Researcher: The target is a nucleotidyltransferase domain-containing protein from Caldilineaceae.

Target sequence: MATERETAVNRTTLDPAWQRFAAYVRARNAEVVRQTEAEAARSRAEAEAIAAMLRERFGATRVILFGSLARGRFRLDSDIDLAVAGLAKGDLFRAMADALEFTNRWVDIKPLEEVDPHFRLRILETGIDL

Starting minibinder: SMKVPLTIEEMEKLIAFLKKNGYDDLALLHEKVLAKHKAAGKGDIMNVNMPFDEDDKTEMAIKVIKAIKEILKQN

Predicted starting complex, target first:
Amino acid sequence: MATERETAVNRTTLDPAWQRFAAYVRARNAEVVRQTEAEAARSRAEAEAIAAMLRERFGATRVILFGSLARGRFRLDSDIDLAVAGLAKGDLFRAMADALEFTNRWVDIKPLEEVDPHFRLRILETGIDL
Amino acid sequence: SMKVPLTIEEMEKLIAFLKKNGYDDLALLHEKVLAKHKAAGKGDIMNVNMPFDEDDKTEMAIKVIKAIKEILKQN
Repeated sequence: MATERETAVNRTTLDPAWQRFAAYVRARNAEVVRQTEAEAARSRAEAEAIAAMLRERFGATRVILFGSLARGRFRLDSDIDLAVAGLAKGDLFRAMADALEFTNRWVDIKPLEEVDPHFRLRILETGIDL
Repeated sequence: SMKVPLTIEEMEKLIAFLKKNGYDDLALLHEKVLAKHKAAGKGDIMNVNMPFDEDDKTEMAIKVIKAIKEILKQN
């Protein structure tokens, strides 16, 4: 009889335990969204400070934010991804080490002159000049 | 870039290898990462970022990847 299956579905959706679980999941998800938005805003400010540092200390001529932060898909464990023009070849690791002064996140620095041309085009199309 | 799960002891061995081989800027980078991890109290396991991919053909990347494999083999 269809009544028992319909009753079970209705009891599941109306069950107080199910309602408490669903409310818990919604509240937790809303908190994750708020935390993620706050962390994205903080990380954007950190990326801007790093860009200023790269110009001042390393002579960078262009700094482009790309990756999840630039696309609005930032996660709590996301890196800060920067493409950098005008960085001397031997300065990459020192620039990365200095960038850690501004954030607790990993900072991935890609010299724009050295990346694969298809990747370079995607960075230029979807990135944010800082 | 690639992420490698290392213990603090394994990370210290990697940093020592980097210094021994004259990779001083990369050693400094990872010293800063290790110091931040310890200050955060996040436990013994860290996900360490390498600024190169597994298929990187540079002499440095090849040596570092080989060293990581040797360090992990000892544990």

Modeller: Every structure and binding outcome here is a prediction, with no measurement behind it.

Researcher: Does S1→A/L29→E/M60→L give the binder better affinity than the starting design?

Modeller: No, predicted affinity is far poorer, with no reliable bound pose. Binder L29, in helix 2, lies against target M96, A97, L100 and W106, and glutamate probably puts a charge into that greasy patch. But helix 3's M60, on target F93, and the peripheral S1 change too, so the cause is uncertain. The start remains the incumbent.

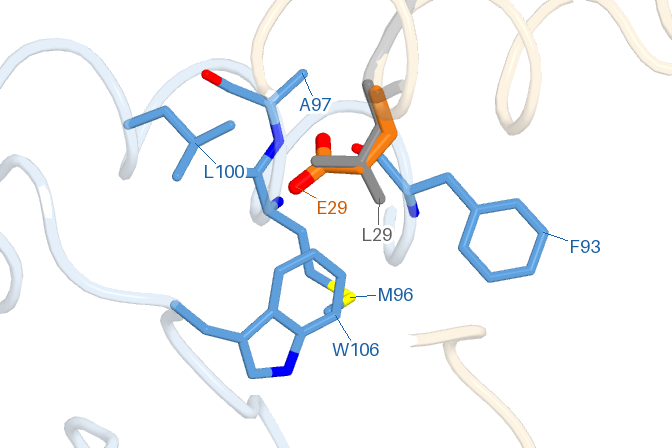
L29→E is overlaid on the earlier pose near target M96, A97, L100 and W106, with the old side chain gray, the new orange and the target blue. Only one of the repeated predictions is pictured each time, with dashes for its possible hydrogen bonds; the description keeps to bonds found in a majority of the models.

Researcher: D25→W/L29→F would impair recognition of the target. True?

Modeller: True, predicted recognition is severely impaired, and no convincing complex emerges. Binder D25, in helix 2, touches target F93 and forms a salt bridge with R94. Tryptophan cannot supply that charge, and phenylalanine may crowd the space L29 fills.

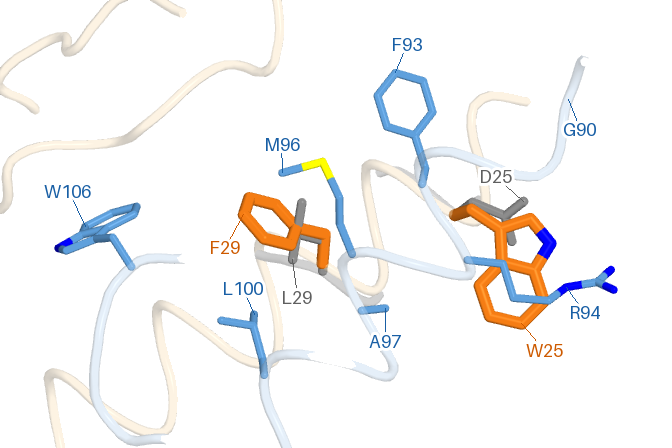
D25→W and L29→F are shown near target F93, R94, M96 and W106.

Researcher: How does N49→L/P51→Q affect the bound state?

Modeller: It is predicted to be greatly destabilised, leaving the pose uncertain. Binder N49, in strand 2, rests on target W106, and the loop residue P51 on F93 and M96. Glutamine replaces a rigid, nonpolar ring with a flexible, polar chain, which may suit those neighbours poorly.

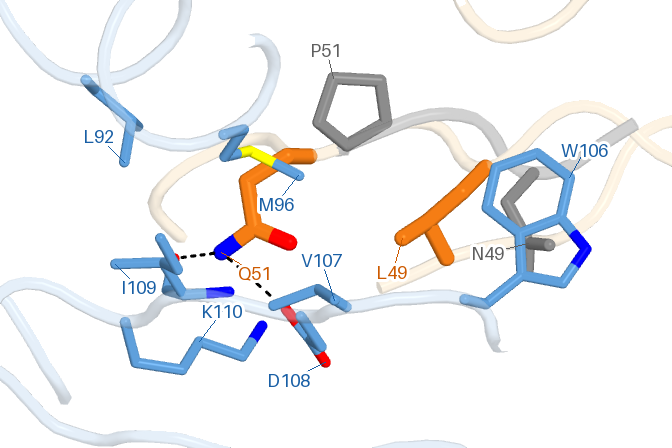
N49→L and P51→Q are shown near target M96, W106 and D108.

Researcher: Would swapping the incumbent for L29→W/K32→L improve our hit?

Modeller: No, the prediction is a large setback, without a dependable pose. Binder K32, in helix 2, hydrogen-bonds to the backbone of target A97 and pairs with E101. Leucine can do neither, and tryptophan may be too bulky at 29.

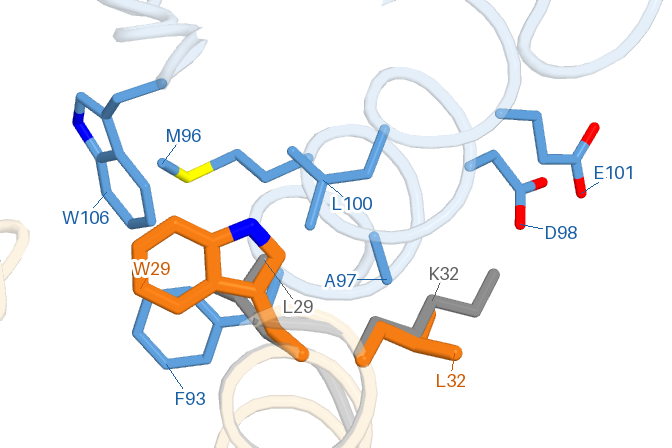
L29→W and K32→L are overlaid on the earlier pose near target A97, L100 and E101.

Researcher: Does E10→Q/V33→I/N47→L give better affinity?

Modeller: No, predicted affinity is about equal, so the incumbent stays. In the binder's helix 2, isoleucine touches target W106 as valine does, with one extra carbon. Positions 10, in helix 1, and 47, in strand 2, make no lasting target contact before or after.

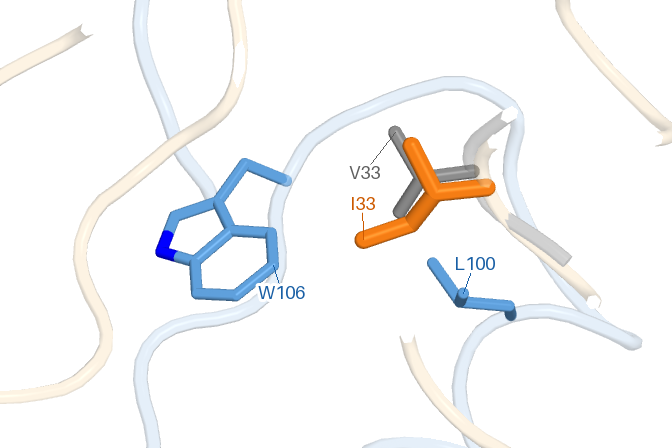
V33→I is shown beside target L100 and W106.

Researcher: Is it true that D25→E/K32→N/N49→Y would impair recognition?

Modeller: Yes, severely in the prediction, which finds no trustworthy pose. Glutamate keeps the charge facing target R94 but lengthens its reach, asparagine gives up the charge pairing with E101, and tyrosine adds bulk beside W106. Any of these could contribute.

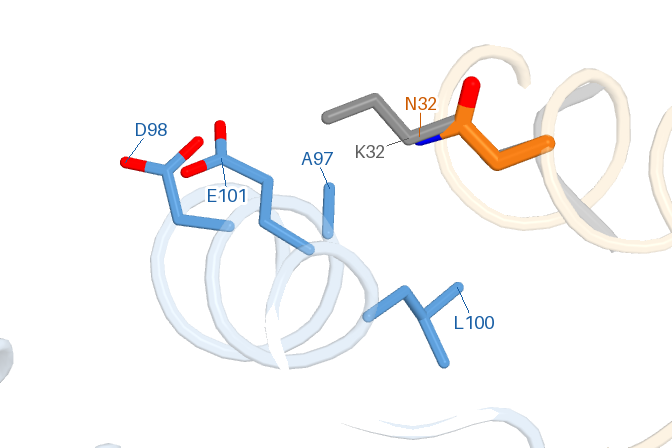
K32→N is overlaid on the earlier pose near target A97 and E101.

Researcher: What is the impact of L29→F/N49→W/P51→I on the bound state?

Modeller: It is strongly destabilised in the model, with no clear docking. All three binder positions meet the hydrophobic surface formed by target F93, M96 and W106. The replacements are hydrophobic but larger, suggesting that shape matters as well as greasiness.

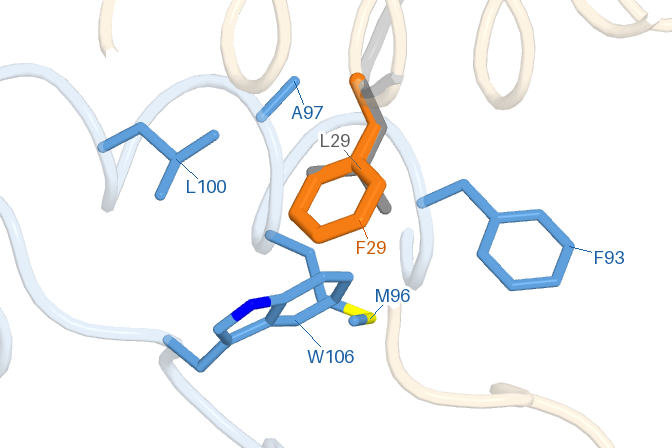
L29→F is shown among target M96, A97, L100 and W106.

Researcher: Would L26→K/K36→L/P51→Y improve our hit?

Modeller: No, it is a major predicted setback, and the pose is unresolved. The binder's helix 2 trades a leucine on target F93 for a charge. It also loses K36's hydrogen bonds to N104 and the backbone of L100 and T103, while tyrosine may crowd the proline's site.

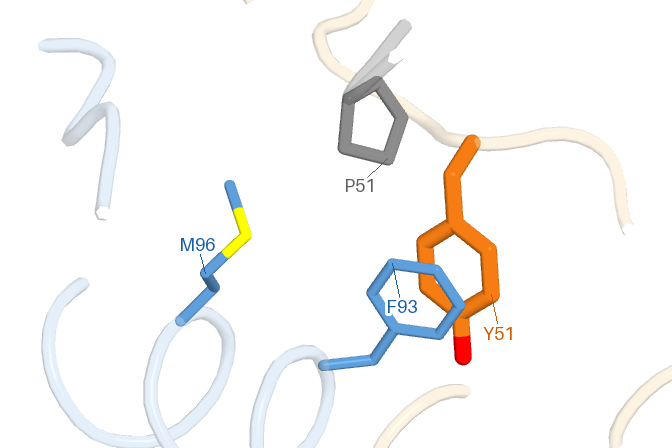
P51→Y is overlaid on the earlier pose beside target F93 and M96.

Researcher: Does N49→S/M50→F give better affinity?

Modeller: Yes, predicted affinity is better, and this becomes the incumbent. The smaller serine still rests on target W106, and the loop's F50 grazes that ring, where methionine has no steady contact. Binder K3, in strand 1, gains a salt bridge with target D79. The pair may let this region settle closer, though neither change is isolated.

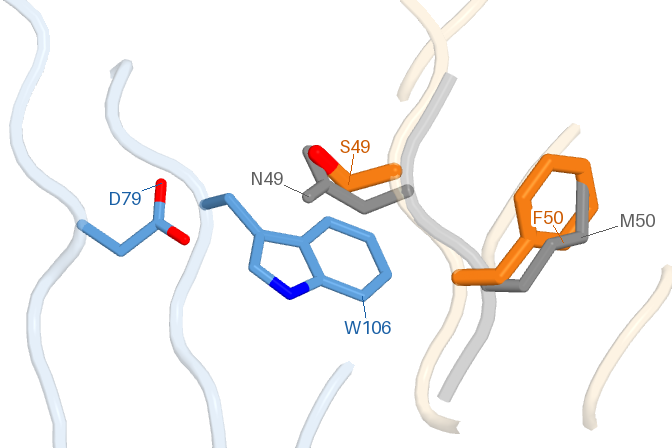
N49→S and M50→F are shown near target D79 and W106.

Researcher: S1→F/S49→W would impair recognition. True?

Modeller: True, predicted recognition collapses, with no credible pose. Binder S1 only skims target D79, W106 and D108, while S49 sits against W106. Both small residues become aromatic, and the result fits the idea that 49 has little spare room.

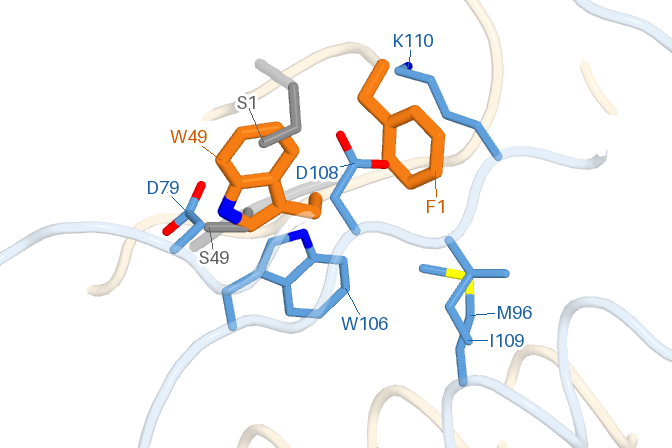
S1→F and S49→W are shown near target D79, W106 and D108.

Researcher: How would you characterise the effect of P5→I/H30→Y/I45→K on the bound state?

Modeller: It is predicted to be stabilised, and all three changes carry forward. In the binder's helix 2, Y30 reaches target W106, which histidine does not steadily touch. That aromatic contact is a plausible cause, though strand positions 5 and 45, which stay off the target, could help indirectly.

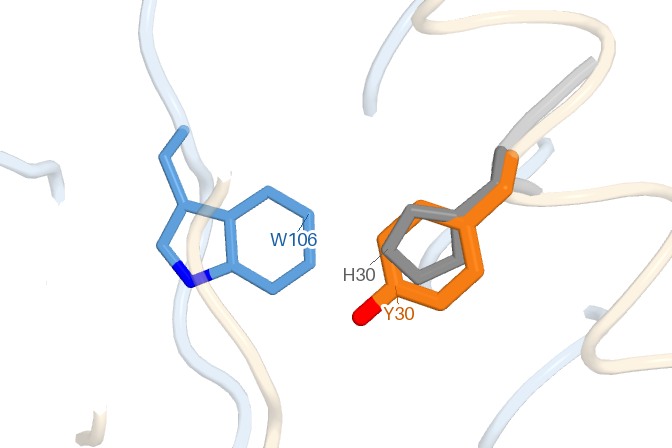
H30→Y is shown beside target W106.

Researcher: Would swapping in L28→F/M46→Q improve our hit?

Modeller: No, the model gives a large setback and no secure pose. In the incumbent, neither L28 in helix 2 nor M46 in strand 2 keeps a target contact, so the contacts do not explain this result.

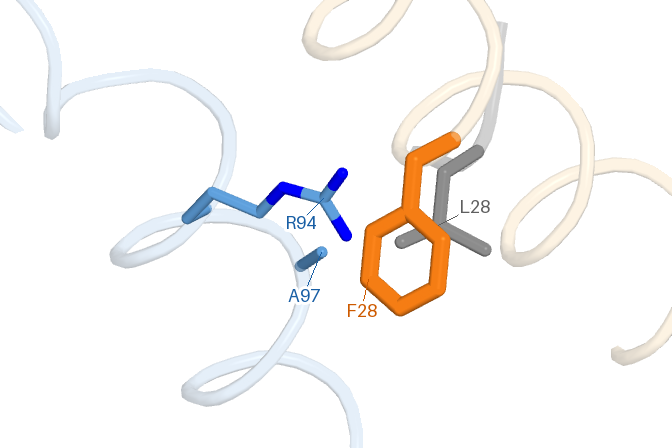
L28→F is shown near target R94 and A97.

Researcher: Does E10→Q/V33→I give better affinity?

Modeller: Yes, predicted affinity improves, making this the incumbent. Binder V33 only brushes target L100 and W106, whereas isoleucine nestles against both. Binder P51 also gains W106, although K32 loses its bonds to target A97 and E101, and Q10 stays off the target. The same changes make little difference in step five, so the surrounding design, or the accompanying N47→L there, seems to matter.

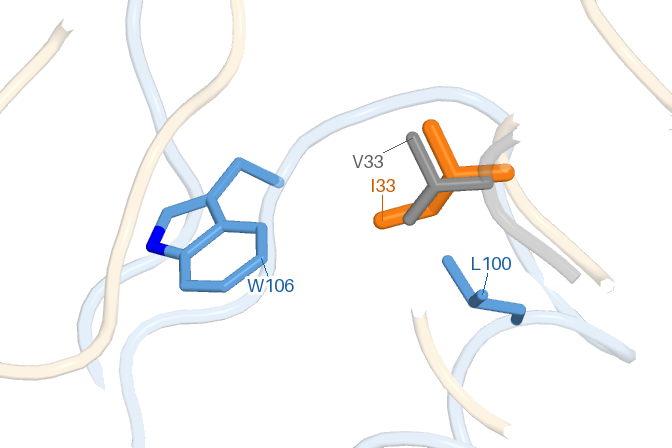
V33→I is shown next to target L100 and W106.

Researcher: I33→M/K36→L would impair recognition. True?

Modeller: True, predicted recognition is badly impaired. Methionine keeps target W106 but loses L100. Leucine at 36 still touches L100 but cannot make lysine's hydrogen bonds to the L100 and T103 backbone or to N104, which probably anchor this end of the helix. Binder K32 regains its salt bridge with target E101, without rescuing the design.

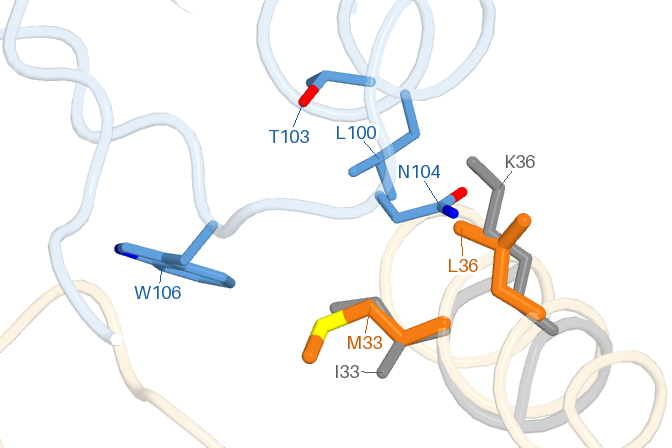
I33→M and K36→L are shown near target L100, T103, N104 and W106.

Researcher: What does K3→R/K32→L do to the bound state?

Modeller: It is predicted to be heavily destabilised. Arginine preserves the salt bridge with target D79, while binder position 32 shifts its contact from target A97 to L100. These modest differences do not account for so large a drop.

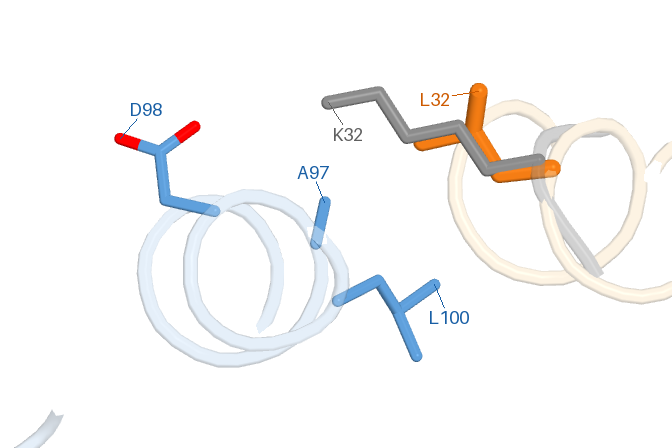
K32→L is shown near target A97, D98 and L100.

Researcher: Would the L29→M/F50→Q variant improve our hit?

Modeller: No, a large setback is predicted. Methionine retains target M96, A97 and W106 but loses L100, perhaps because it lacks leucine's branched shape. Glutamine still grazes W106, though without an aromatic ring. A new salt bridge from binder D53 to target K110 does not compensate.

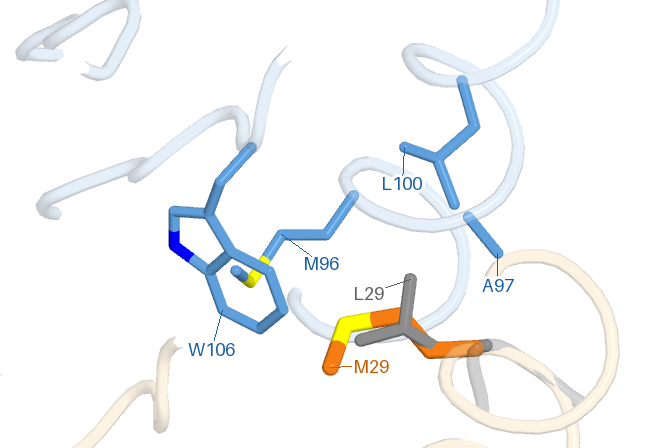
L29→M is shown among target M96, A97, L100 and W106.

Researcher: Does K3→G/S49→R/P51→E give better affinity?

Modeller: No, predicted affinity is far poorer. Glycine drops the salt bridge with target D79, and binder R49 takes it over. E51 pairs with target K110 but sits near the like-charged D108 and loses W106. Binder L29 also loses target L100 and W106, and D25 loses F93, suggesting that the new charges cost central packing.

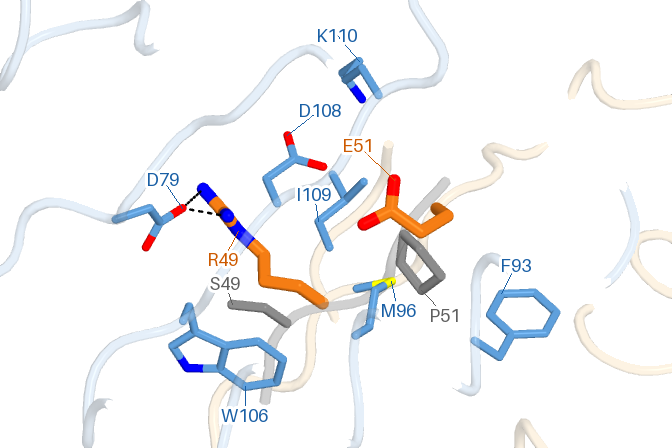
S49→R and P51→E are shown near target D79, W106, D108 and K110.

Researcher: D25→S/F50→Y would impair recognition. True?

Modeller: True, predicted recognition is impaired, though less drastically than in the previous step. Serine barely reaches target F93 and R94, and the lost salt bridge is a likely cost. Tyrosine skims W106 as phenylalanine does, and binder D53 again pairs with target K110.

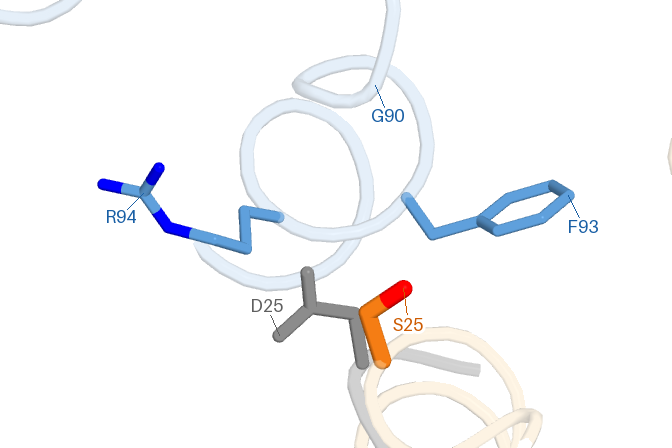
D25→S is shown near target G90, F93 and R94.

Researcher: How does D25→E/F50→I affect the bound state?

Modeller: It is greatly destabilised in the prediction. Glutamate keeps both target F93 and the R94 salt bridge. Isoleucine at 50 loses the light touch on W106, and binder P51 comes away from target M96 and W106. F50 may therefore help position its loop, though the longer acid at 25 could also contribute.

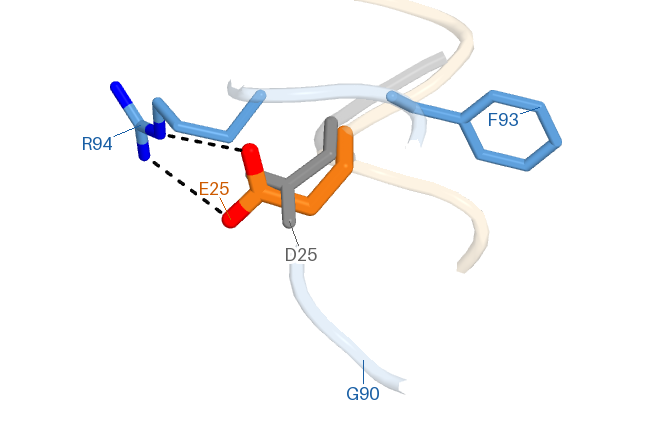
D25→E is shown near target G90, F93 and R94.

Researcher: Which design is best overall?

Modeller: The incumbent from step thirteen, carrying P5→I/E10→Q/H30→Y/V33→I/I45→K/N49→S/M50→F. It is predicted to bind far better than the start, with a confidently modelled interface.

Final sequence: SMKVILTIEQMEKLIAFLKKNGYDDLALLYEKILAKHKAAGKGDKMNVSFPFDEDDKTEMAIKVIKAIKEILKQN

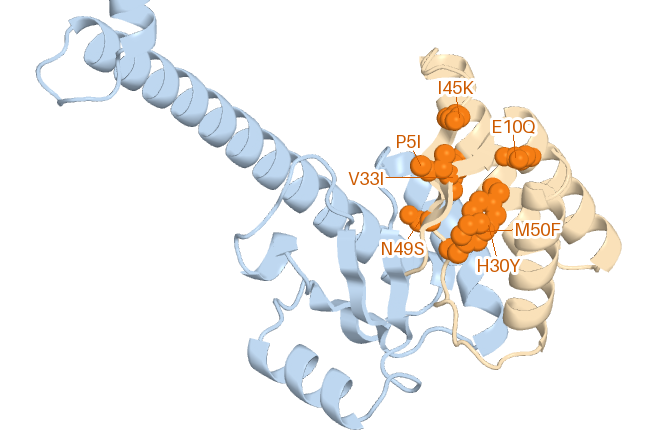
The final complex has the target in pale blue, the binder in pale orange and side chains that differ from the start as orange spheres.

Researcher: What does this target want from a binder?

Modeller: The predictions favor closely fitted nonpolar side chains over target F93, M96, A97, L100 and W106. On the binder, that means leucines at 26 and 29, isoleucine at 33, proline at 51 and methionine at 60, with a small serine at 49. Phenylalanine at 50 and tyrosine at 30 accompany gains, although neither is a firm contact in the final model.

Around that patch, they favor K3 pairing with target D79, D25 pairing with R94, K32 lying on A97, and K36 hydrogen-bonding to N104 and the nearby backbone.

They disfavor bulky residues at 29, 49 and 51, charges in the hydrophobic centre, leucine at 32 or 36, and new salt bridges gained at the expense of packing. Because every step combines changes, each single-position preference remains an inference.